The starting design is an 84-residue helical minibinder set against small ribosomal subunit protein uS10 from Nitrosopumilus maritimus. All structures and changes in binding described here are predictions, and none comes from measurement.

Target sequence: MTQTARVKLTSTSLPKLDGVCGEIMGIGKKTGVKVKGPTPLPVKRLHVATRKSPCGNGTETYEKWEMKMHRRIININADDKAIRQLMRLKIPDDVYIELSLT

Starting binder: SEKERERLRRQVKFTEYAYLRAKQDYEDGADLEGTRQLIINFIKDSSRNEKIARKYGYLEFAEKFRKLKEKFIKLLEKVERKMQ

Predicted complex (target, then binder):
């Protein structure tokens, strides 16, 4: 199977996101396939209400946090060997990966 | 919405391909740890896509992902037994 594979990566941790991107680029180099990216996508901002001080003075208050979801896309002209290596990639828990064929 | 439905349809087919590949790799037995990791990755992916499909009301896709997830779980048990 020879198709363009799209890898979407999402994480709140830039070091882990960049690490996974590096592993994917390494797979492309080892298998000799053409790789485009990583292309940064607009950061997705989330607002989370959290309890500011659960052990405070007994008044319940909430703190609004802004979480930044960093995103990357990598396009790979993958053959079967490259796709199989991508499928076996170990992904950190705080990195979301979506591998799809276009 | 149409873009997401098409993405889910393609992902069902890709996940079916991944299962057939994992089953073949298990029978070959050459790299059981790699096979285990592949299965774990697709259990997570199938679970996520089942939730997405159900959220958007694509119940046919949700059911396909659920069944595929169950198949991967059963295969994982076989792989782990063989690795003992």
């Amino acid at each position: 199977m020879t198709q363009t594979a799209r890898v979407k990566l999402t994480s709140t941790s830039l070091p882990k996101l960049d690490g996974v991107c590096g592993e994917i680029m390494g797979i492309g180099k080892k298998t000799g396939v053409k790789v485009k990216g990583p292309t940064p996508l607009p950061v997705k901002r989330l607002h989370v209400a959290t309890r500011k001080s659960p052990c405070g003075n007994g008044t319940e208050t909430y703190e609004k946090w802004e979480m930044k979801m960093h995103r990357r896309i990598i396009n790979i002209n993958a053959d079967d060997k490259a796709i199989r290596q991508l499928m076996r990639l170990k992904i950190p828990d705080d990195v979301y990966i979506e591998l799809s064929l276009t | 919405s149409e873009k997401e439905r098409e993405r889910l349809r393609r992902q069902v087919k890709f996940t079916e391909y991944a299962y057939l590949r994992a089953k073949q790799d298990y029978e070959d037995g050459a790299d059981l740890e790699g096979t285990r990791q592949l299965i774990i990755n697709f259990i997570k992916d199938s679970s996520r896509n089942e939730k997405i499909a159900r959220k958007y009301g694509y119940l046919e896709f949700a059911e396909k992902f659920r069944k595929l997830k169950e198949k991967f779980i059963k295969l994982l048990e076989k792989v782990e037994r063989k690795m003992q």

The binder faces the target with its first two helices. On helix 1, Phe14 rests in a hydrophobic patch made of target Ile83, Met87, Leu99 and Leu101. Binder Arg7 forms a salt bridge with target Glu98, Gln11 hydrogen-bonds to the backbone of target Leu99, and Tyr17 hydrogen-bonds to target Asp80. Farther along, binder Arg21 lies against target Arg84, and Asp25 pairs with target Arg84 and Arg88. From helix 2, Leu38 and Phe42 cover target Met87, Asn41 bonds to the backbone of target Met87 and Leu89, and Lys44 pairs with target Asp93.

Each candidate is made from the parent, meaning the best design so far.

## Candidate 1: position 47

Mutating binder serine 47 to aspartate leaves the predicted stability of the complex about the same. Neither side chain at this helix 2 position keeps a contact with the target. Elsewhere, the backbone of binder Gly34 gains a hydrogen bond to target Arg88, while binder Tyr17 loses its bond to target Asp80. The parent stays.

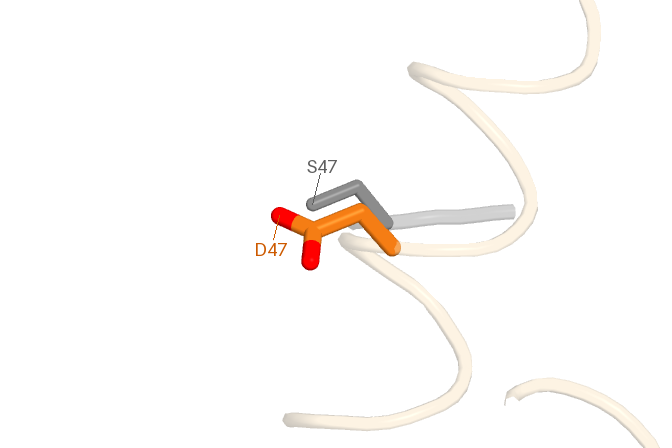
Serine 47 (gray) to aspartate (orange), with no target residue, otherwise shown in blue, near enough to draw. Only one of the repeated predictions is pictured each time, with dashes for its possible hydrogen bonds; the discussion ignores those that don't recur across predictions.

## Candidate 2: position 7

Binder arginine 7 to glutamate, in helix 1, is predicted to destabilize the complex greatly and is dropped. The arginine pairs with target Glu98, whereas the mutant cannot be placed reliably. A likely cause is that an attraction gives way to repulsion between two carboxylates.

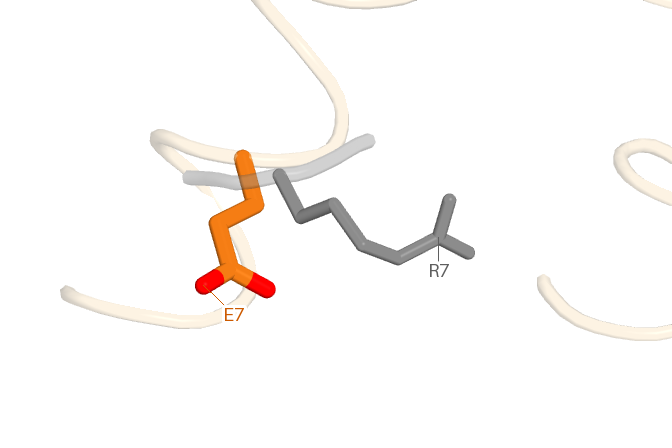
Arginine 7 to glutamate, with the old binder laid onto the new pose and no target residue close enough to draw.

## Candidate 3: position 21

With binder arginine 21 changed to tryptophan, the prediction is a large destabilization, so the parent stands. The arginine reaches from helix 1 to lie against target Arg84. Tryptophan removes that meeting of positive charges, but no dependable pose emerges, perhaps because its broad, rigid ring does not fit.

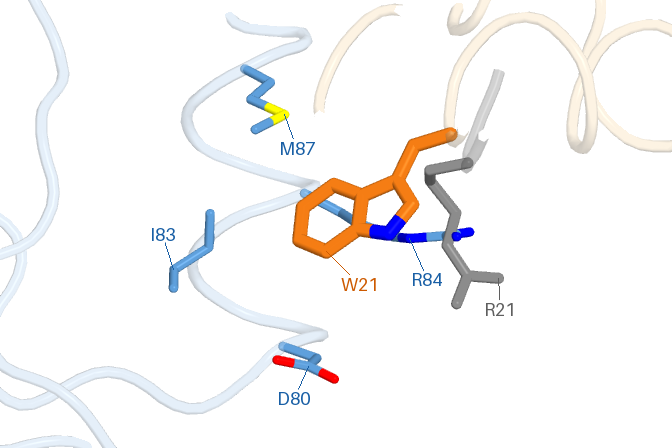
Arginine 21 to tryptophan, with target Asp80, Ile83, Arg84 and Met87.

## Candidate 4: position 37

Binder glutamine 37 to tryptophan is predicted to be neutral and is not kept. On helix 2, glutamine touches target Arg88 and Lys90, while tryptophan touches only Lys90. Among other shifts, binder Arg7 loses its salt bridge to target Glu98, which suggests that this pair is not essential in itself.

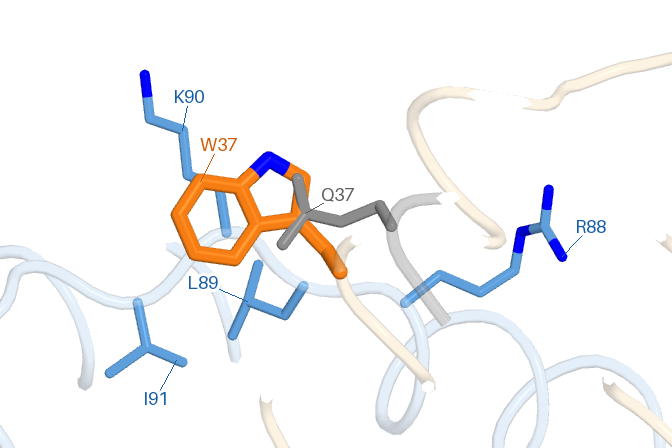
Glutamine 37 to tryptophan, with target Arg88, Leu89, Lys90 and Ile91.

## Candidate 5: position 64

Changing binder lysine 64 to valine neither stabilizes nor destabilizes the modelled complex appreciably. The position is on helix 3, and neither residue engages the target. Contacts appear elsewhere, including a hydrogen bond from binder Asp45 to target Tyr96, with no net benefit. The parent is unchanged.

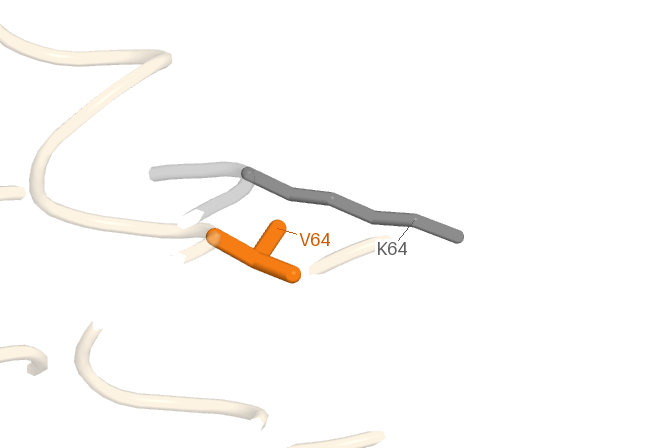
Lysine 64 to valine, with no target residue within drawing range.

## Candidate 6: position 21

Binder arginine 21 to lysine makes no real difference to predicted stability and is set aside. Lysine lies against target Arg84 much as arginine does, so the contact and the unfavorable pairing of positive charges both persist.

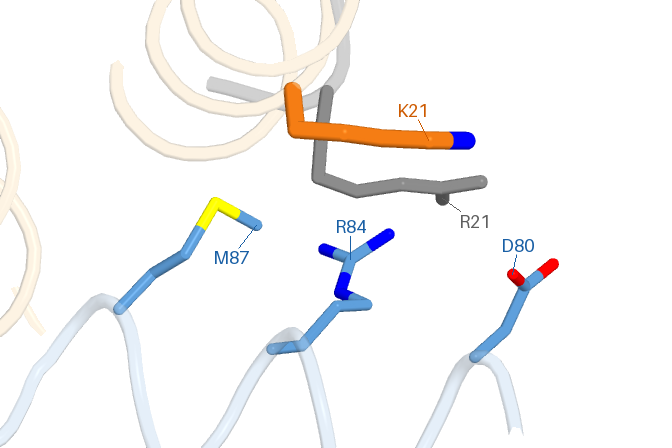
Arginine 21 to lysine, with target Asp80, Arg84 and Met87.

## Candidate 7: position 21

Binder arginine 21 to isoleucine is predicted to stabilize the complex. Isoleucine keeps the contact with target Arg84 without bringing a charge to it. Binder Ala18 also settles against target Met87, although Tyr17 gives up its hydrogen bond to target Asp80. Given the lysine and tryptophan results, the site seems to suit a side chain that is both nonpolar and moderate in size. This candidate becomes the parent.

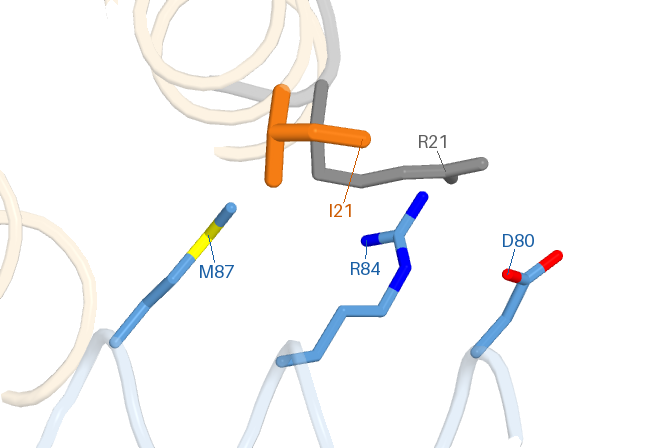
Arginine 21 to isoleucine, with target Asp80, Arg84 and Met87.

## Candidate 8: positions 11, 25 and 37

The binder takes glutamine 11 to threonine, aspartate 25 to glutamate and glutamine 37 to tryptophan. Together they are predicted to destabilize the complex strongly, and the pose is uncertain. Threonine may be too short to reach the backbone of target Leu99, and the longer glutamate may misalign the salt bridges to target Arg84 and Arg88. Trp37 alone is neutral in the starting design, which casts suspicion on the other two without separating them. None is kept.

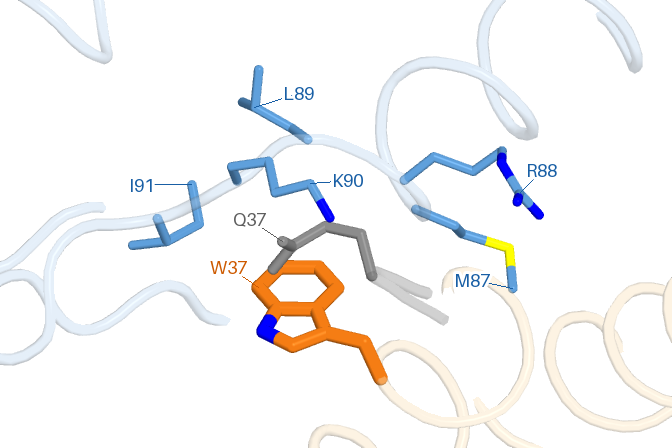
Glutamine 37 to tryptophan, with target Met87, Arg88, Leu89, Lys90 and Ile91.

## Candidate 9: positions 18, 35 and 37

Combining binder alanine 18 to arginine, threonine 35 to tyrosine and glutamine 37 to aspartate gives a large predicted destabilization. In the parent, these residues respectively meet target Met87, graze Arg88 and lean on Lys90. The mutant has no trustworthy placement. Crowding a long, charged arginine against the methionine is one possible cause, but the effects cannot be separated. The parent stays.

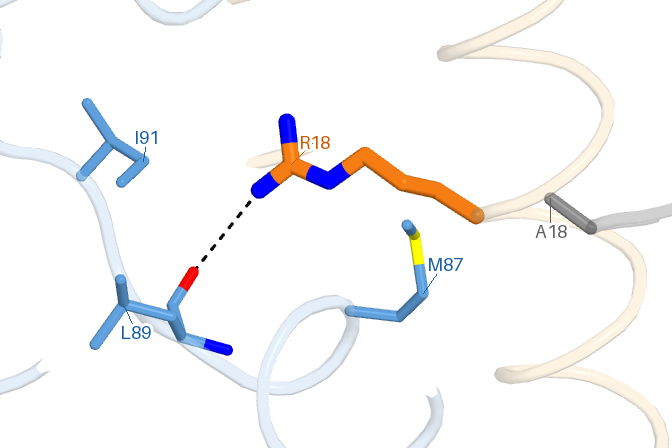
Alanine 18 to arginine, with target Met87, Leu89 and Ile91.

## Candidate 10: position 48

In helix 2, binder arginine 48 to lysine is predicted to destabilize the complex and is discarded. Lysine keeps the contact with target Tyr96 and even adds a hydrogen bond to it, while binder Arg7 loses its packing against target Glu98. These changes do not clearly explain the result.

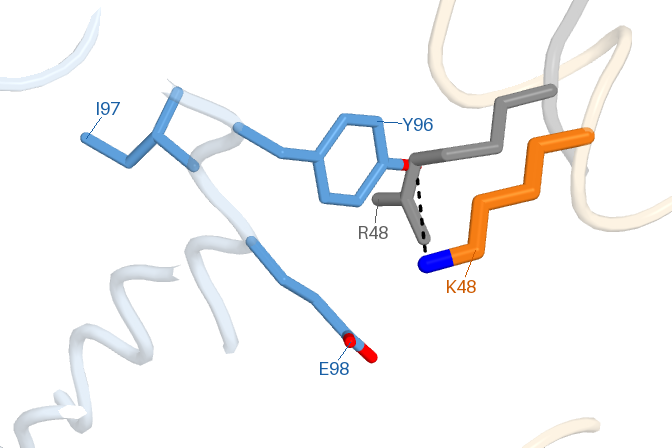
Arginine 48 to lysine, with target Tyr96, Ile97 and Glu98.

## Candidate 11: positions 14, 37 and 41

Binder phenylalanine 14 to isoleucine, glutamine 37 to lysine and asparagine 41 to glutamate sharply destabilize the modelled complex, leaving its arrangement unresolved. Isoleucine may not span target Met87, Leu99 and Leu101 as the ring does. Lysine would put a positive charge beside target Lys90, and glutamate cannot donate hydrogen bonds to the target backbone as asparagine can. Any of these could contribute, and all are dropped.

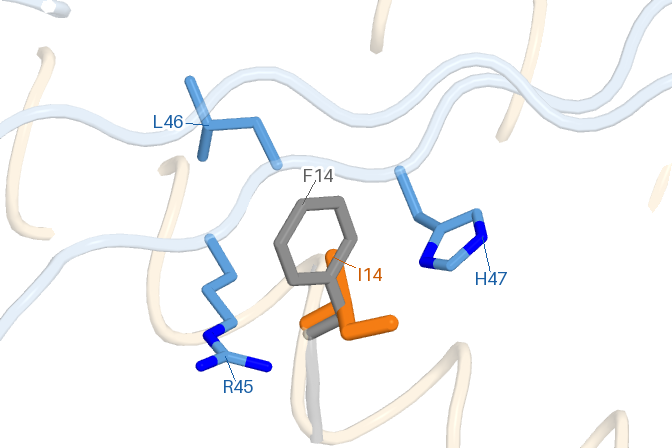
Phenylalanine 14 to isoleucine, with the old binder laid onto the new pose and target Arg45, Leu46 and His47 drawn.

## Candidate 12: position 11

For binder glutamine 11 to proline, a large destabilization is predicted, with no reliable pose. Proline cannot reproduce the glutamine's hydrogen bond to the backbone of target Leu99. It also lacks the amide hydrogen that a helix uses, so it may distort helix 1 one turn from binder Phe14. The parent is retained.

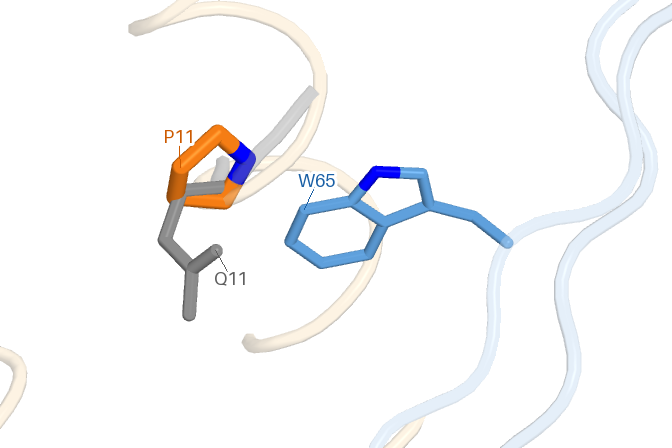
Glutamine 11 to proline, with the old binder laid onto the new pose and target Trp65 drawn.

## Candidate 13: position 7

Binder arginine 7 to glutamate, now on the Ile21 parent, is predicted to destabilize the complex, though by less than in candidate 2. Here the arginine both lies against target Glu98 and forms a salt bridge with it. The mutant's placement is again doubtful, and charge repulsion is again a plausible reason. The mutation is rejected.

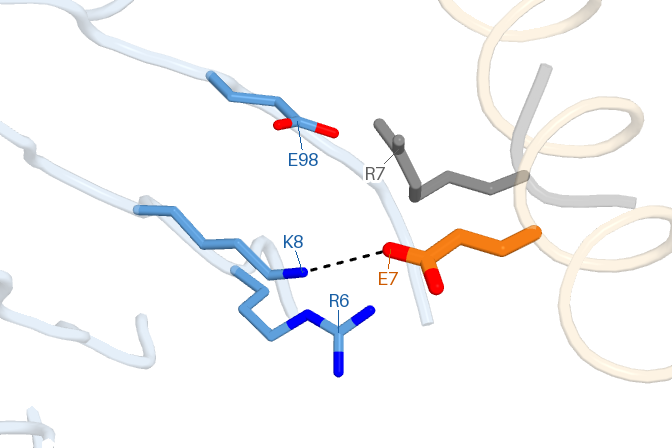
Arginine 7 to glutamate, with target Arg6, Lys8 and Glu98.

## Candidate 14: positions 21, 37 and 44

Binder isoleucine 21 to proline, glutamine 37 to lysine and lysine 44 to alanine are predicted to destabilize the complex severely, and are not carried forward. Without a credible pose, the reasons are conjecture. Proline may bend helix 1 where it meets target Arg84, the new lysine may repel target Lys90, and alanine cannot keep the salt bridge to target Asp93.

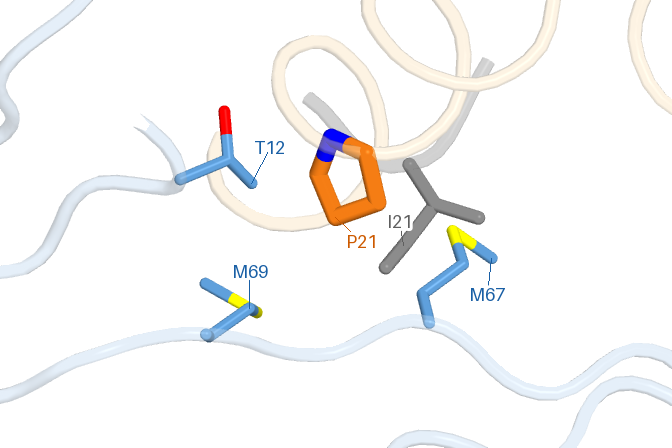
Isoleucine 21 to proline, with the old binder laid onto the new pose and target Thr12, Met67 and Met69 drawn.

## Candidate 15: positions 24, 30 and 42

The binder takes glutamine 24 to lysine, alanine 30 to lysine and phenylalanine 42 to proline. This set is predicted to stabilize the complex and passes into the parent. Yet none of the new residues holds a steady contact. Position 24 on helix 1 loses a glancing touch with target Arg84, position 30 in the loop remains free, and position 42 on helix 2 lets go of target Met87.

Elsewhere, binder Gln11 and Tyr17 gain hydrogen bonds to target Glu98 and Asp80, respectively. Binder Phe14 and Tyr17 leave target Met87, and Asp25 loses its salt bridge to target Arg88. The binder may be reseating itself, but the contacts do not explain the gain, and no single mutation can be credited.

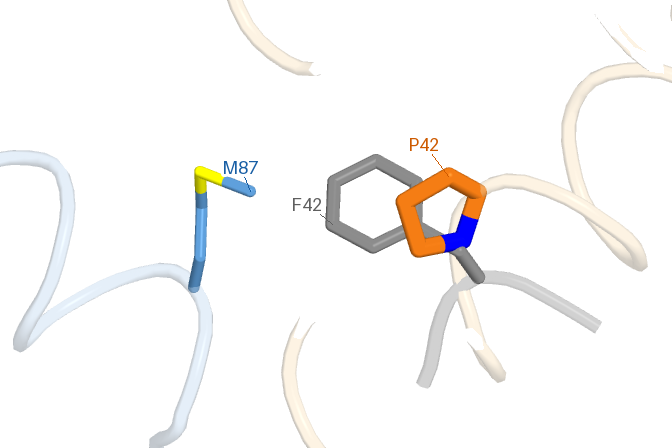
Phenylalanine 42 to proline, with target Met87.

## Candidate 16: position 17

Mutating binder tyrosine 17 to lysine, in helix 1, stabilizes the predicted complex, and the mutation is kept. Tyrosine hydrogen-bonds to target Asp80 and also touches Gln3, Ile83 and Leu101. Lysine makes a salt bridge with Asp80 while still lying against Ile83 and Leu101, so the gain probably comes from adding a complementary charge and preserving nonpolar contact. Binder Arg10 also gains a backbone-to-backbone hydrogen bond with target Leu101, while Gln11 loses its bonds to target Glu98 and Leu99.

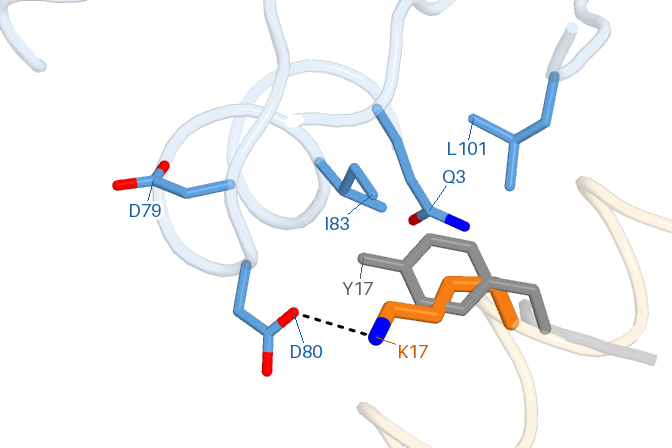
Tyrosine 17 to lysine, with target Gln3, Asp79, Asp80, Ile83 and Leu101.

## The resulting design

Candidate 16 is the best design overall, with a complex predicted to be far more stable than the starting one and a confidently modelled interface. It carries arginine 21 to isoleucine, glutamine 24 to lysine, alanine 30 to lysine, phenylalanine 42 to proline and tyrosine 17 to lysine.

Final binder: SEKERERLRRQVKFTEKAYLIAKKDYEDGKDLEGTRQLIINPIKDSSRNEKIARKYGYLEFAEKFRKLKEKFIKLLEKVERKMQ

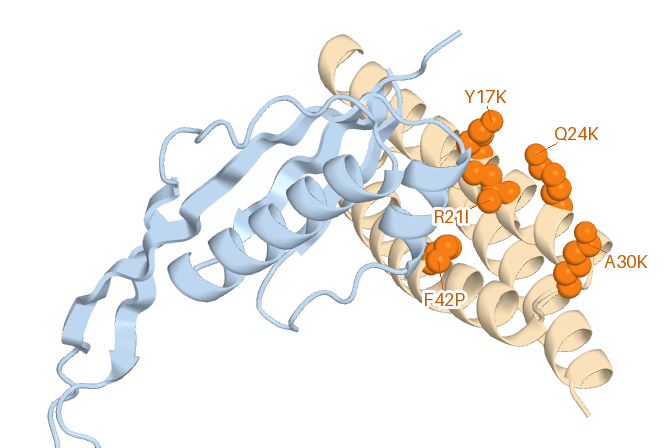
The whole final complex, with the target in pale blue, the binder in pale orange and the side chains that differ from the start as orange spheres.

## What this target wants from a binder

The predictions favor a nonpolar center bordered by complementary charges. In the final model, binder Phe14 covers target Ile83, Leu99 and Leu101, while the small Ala18 and the aliphatic Ile21 and Leu38 gather around target Met87. The clearest evidence, from single mutations, supports a medium-sized hydrophobic residue at binder position 21 and a lysine at position 17 facing target Asp80. Binder Asp25 keeps its salt bridge to target Arg84, and Asn41 its hydrogen bonds to the backbone of target Met87 and Leu89. Like Phe14, these two are only mutated in groups, so their individual importance is inferred.

The predictions disfavor glutamate at binder position 7 near target Glu98, bulky tryptophan at 21, lysine in place of Arg48, and proline in the contacting stretch of helix 1. Proline is tolerated at position 42 of helix 2, at least alongside its companion mutations. The single changes at binder positions 37, 47 and 64, on the rim of the interface or off it, bring no predicted gain.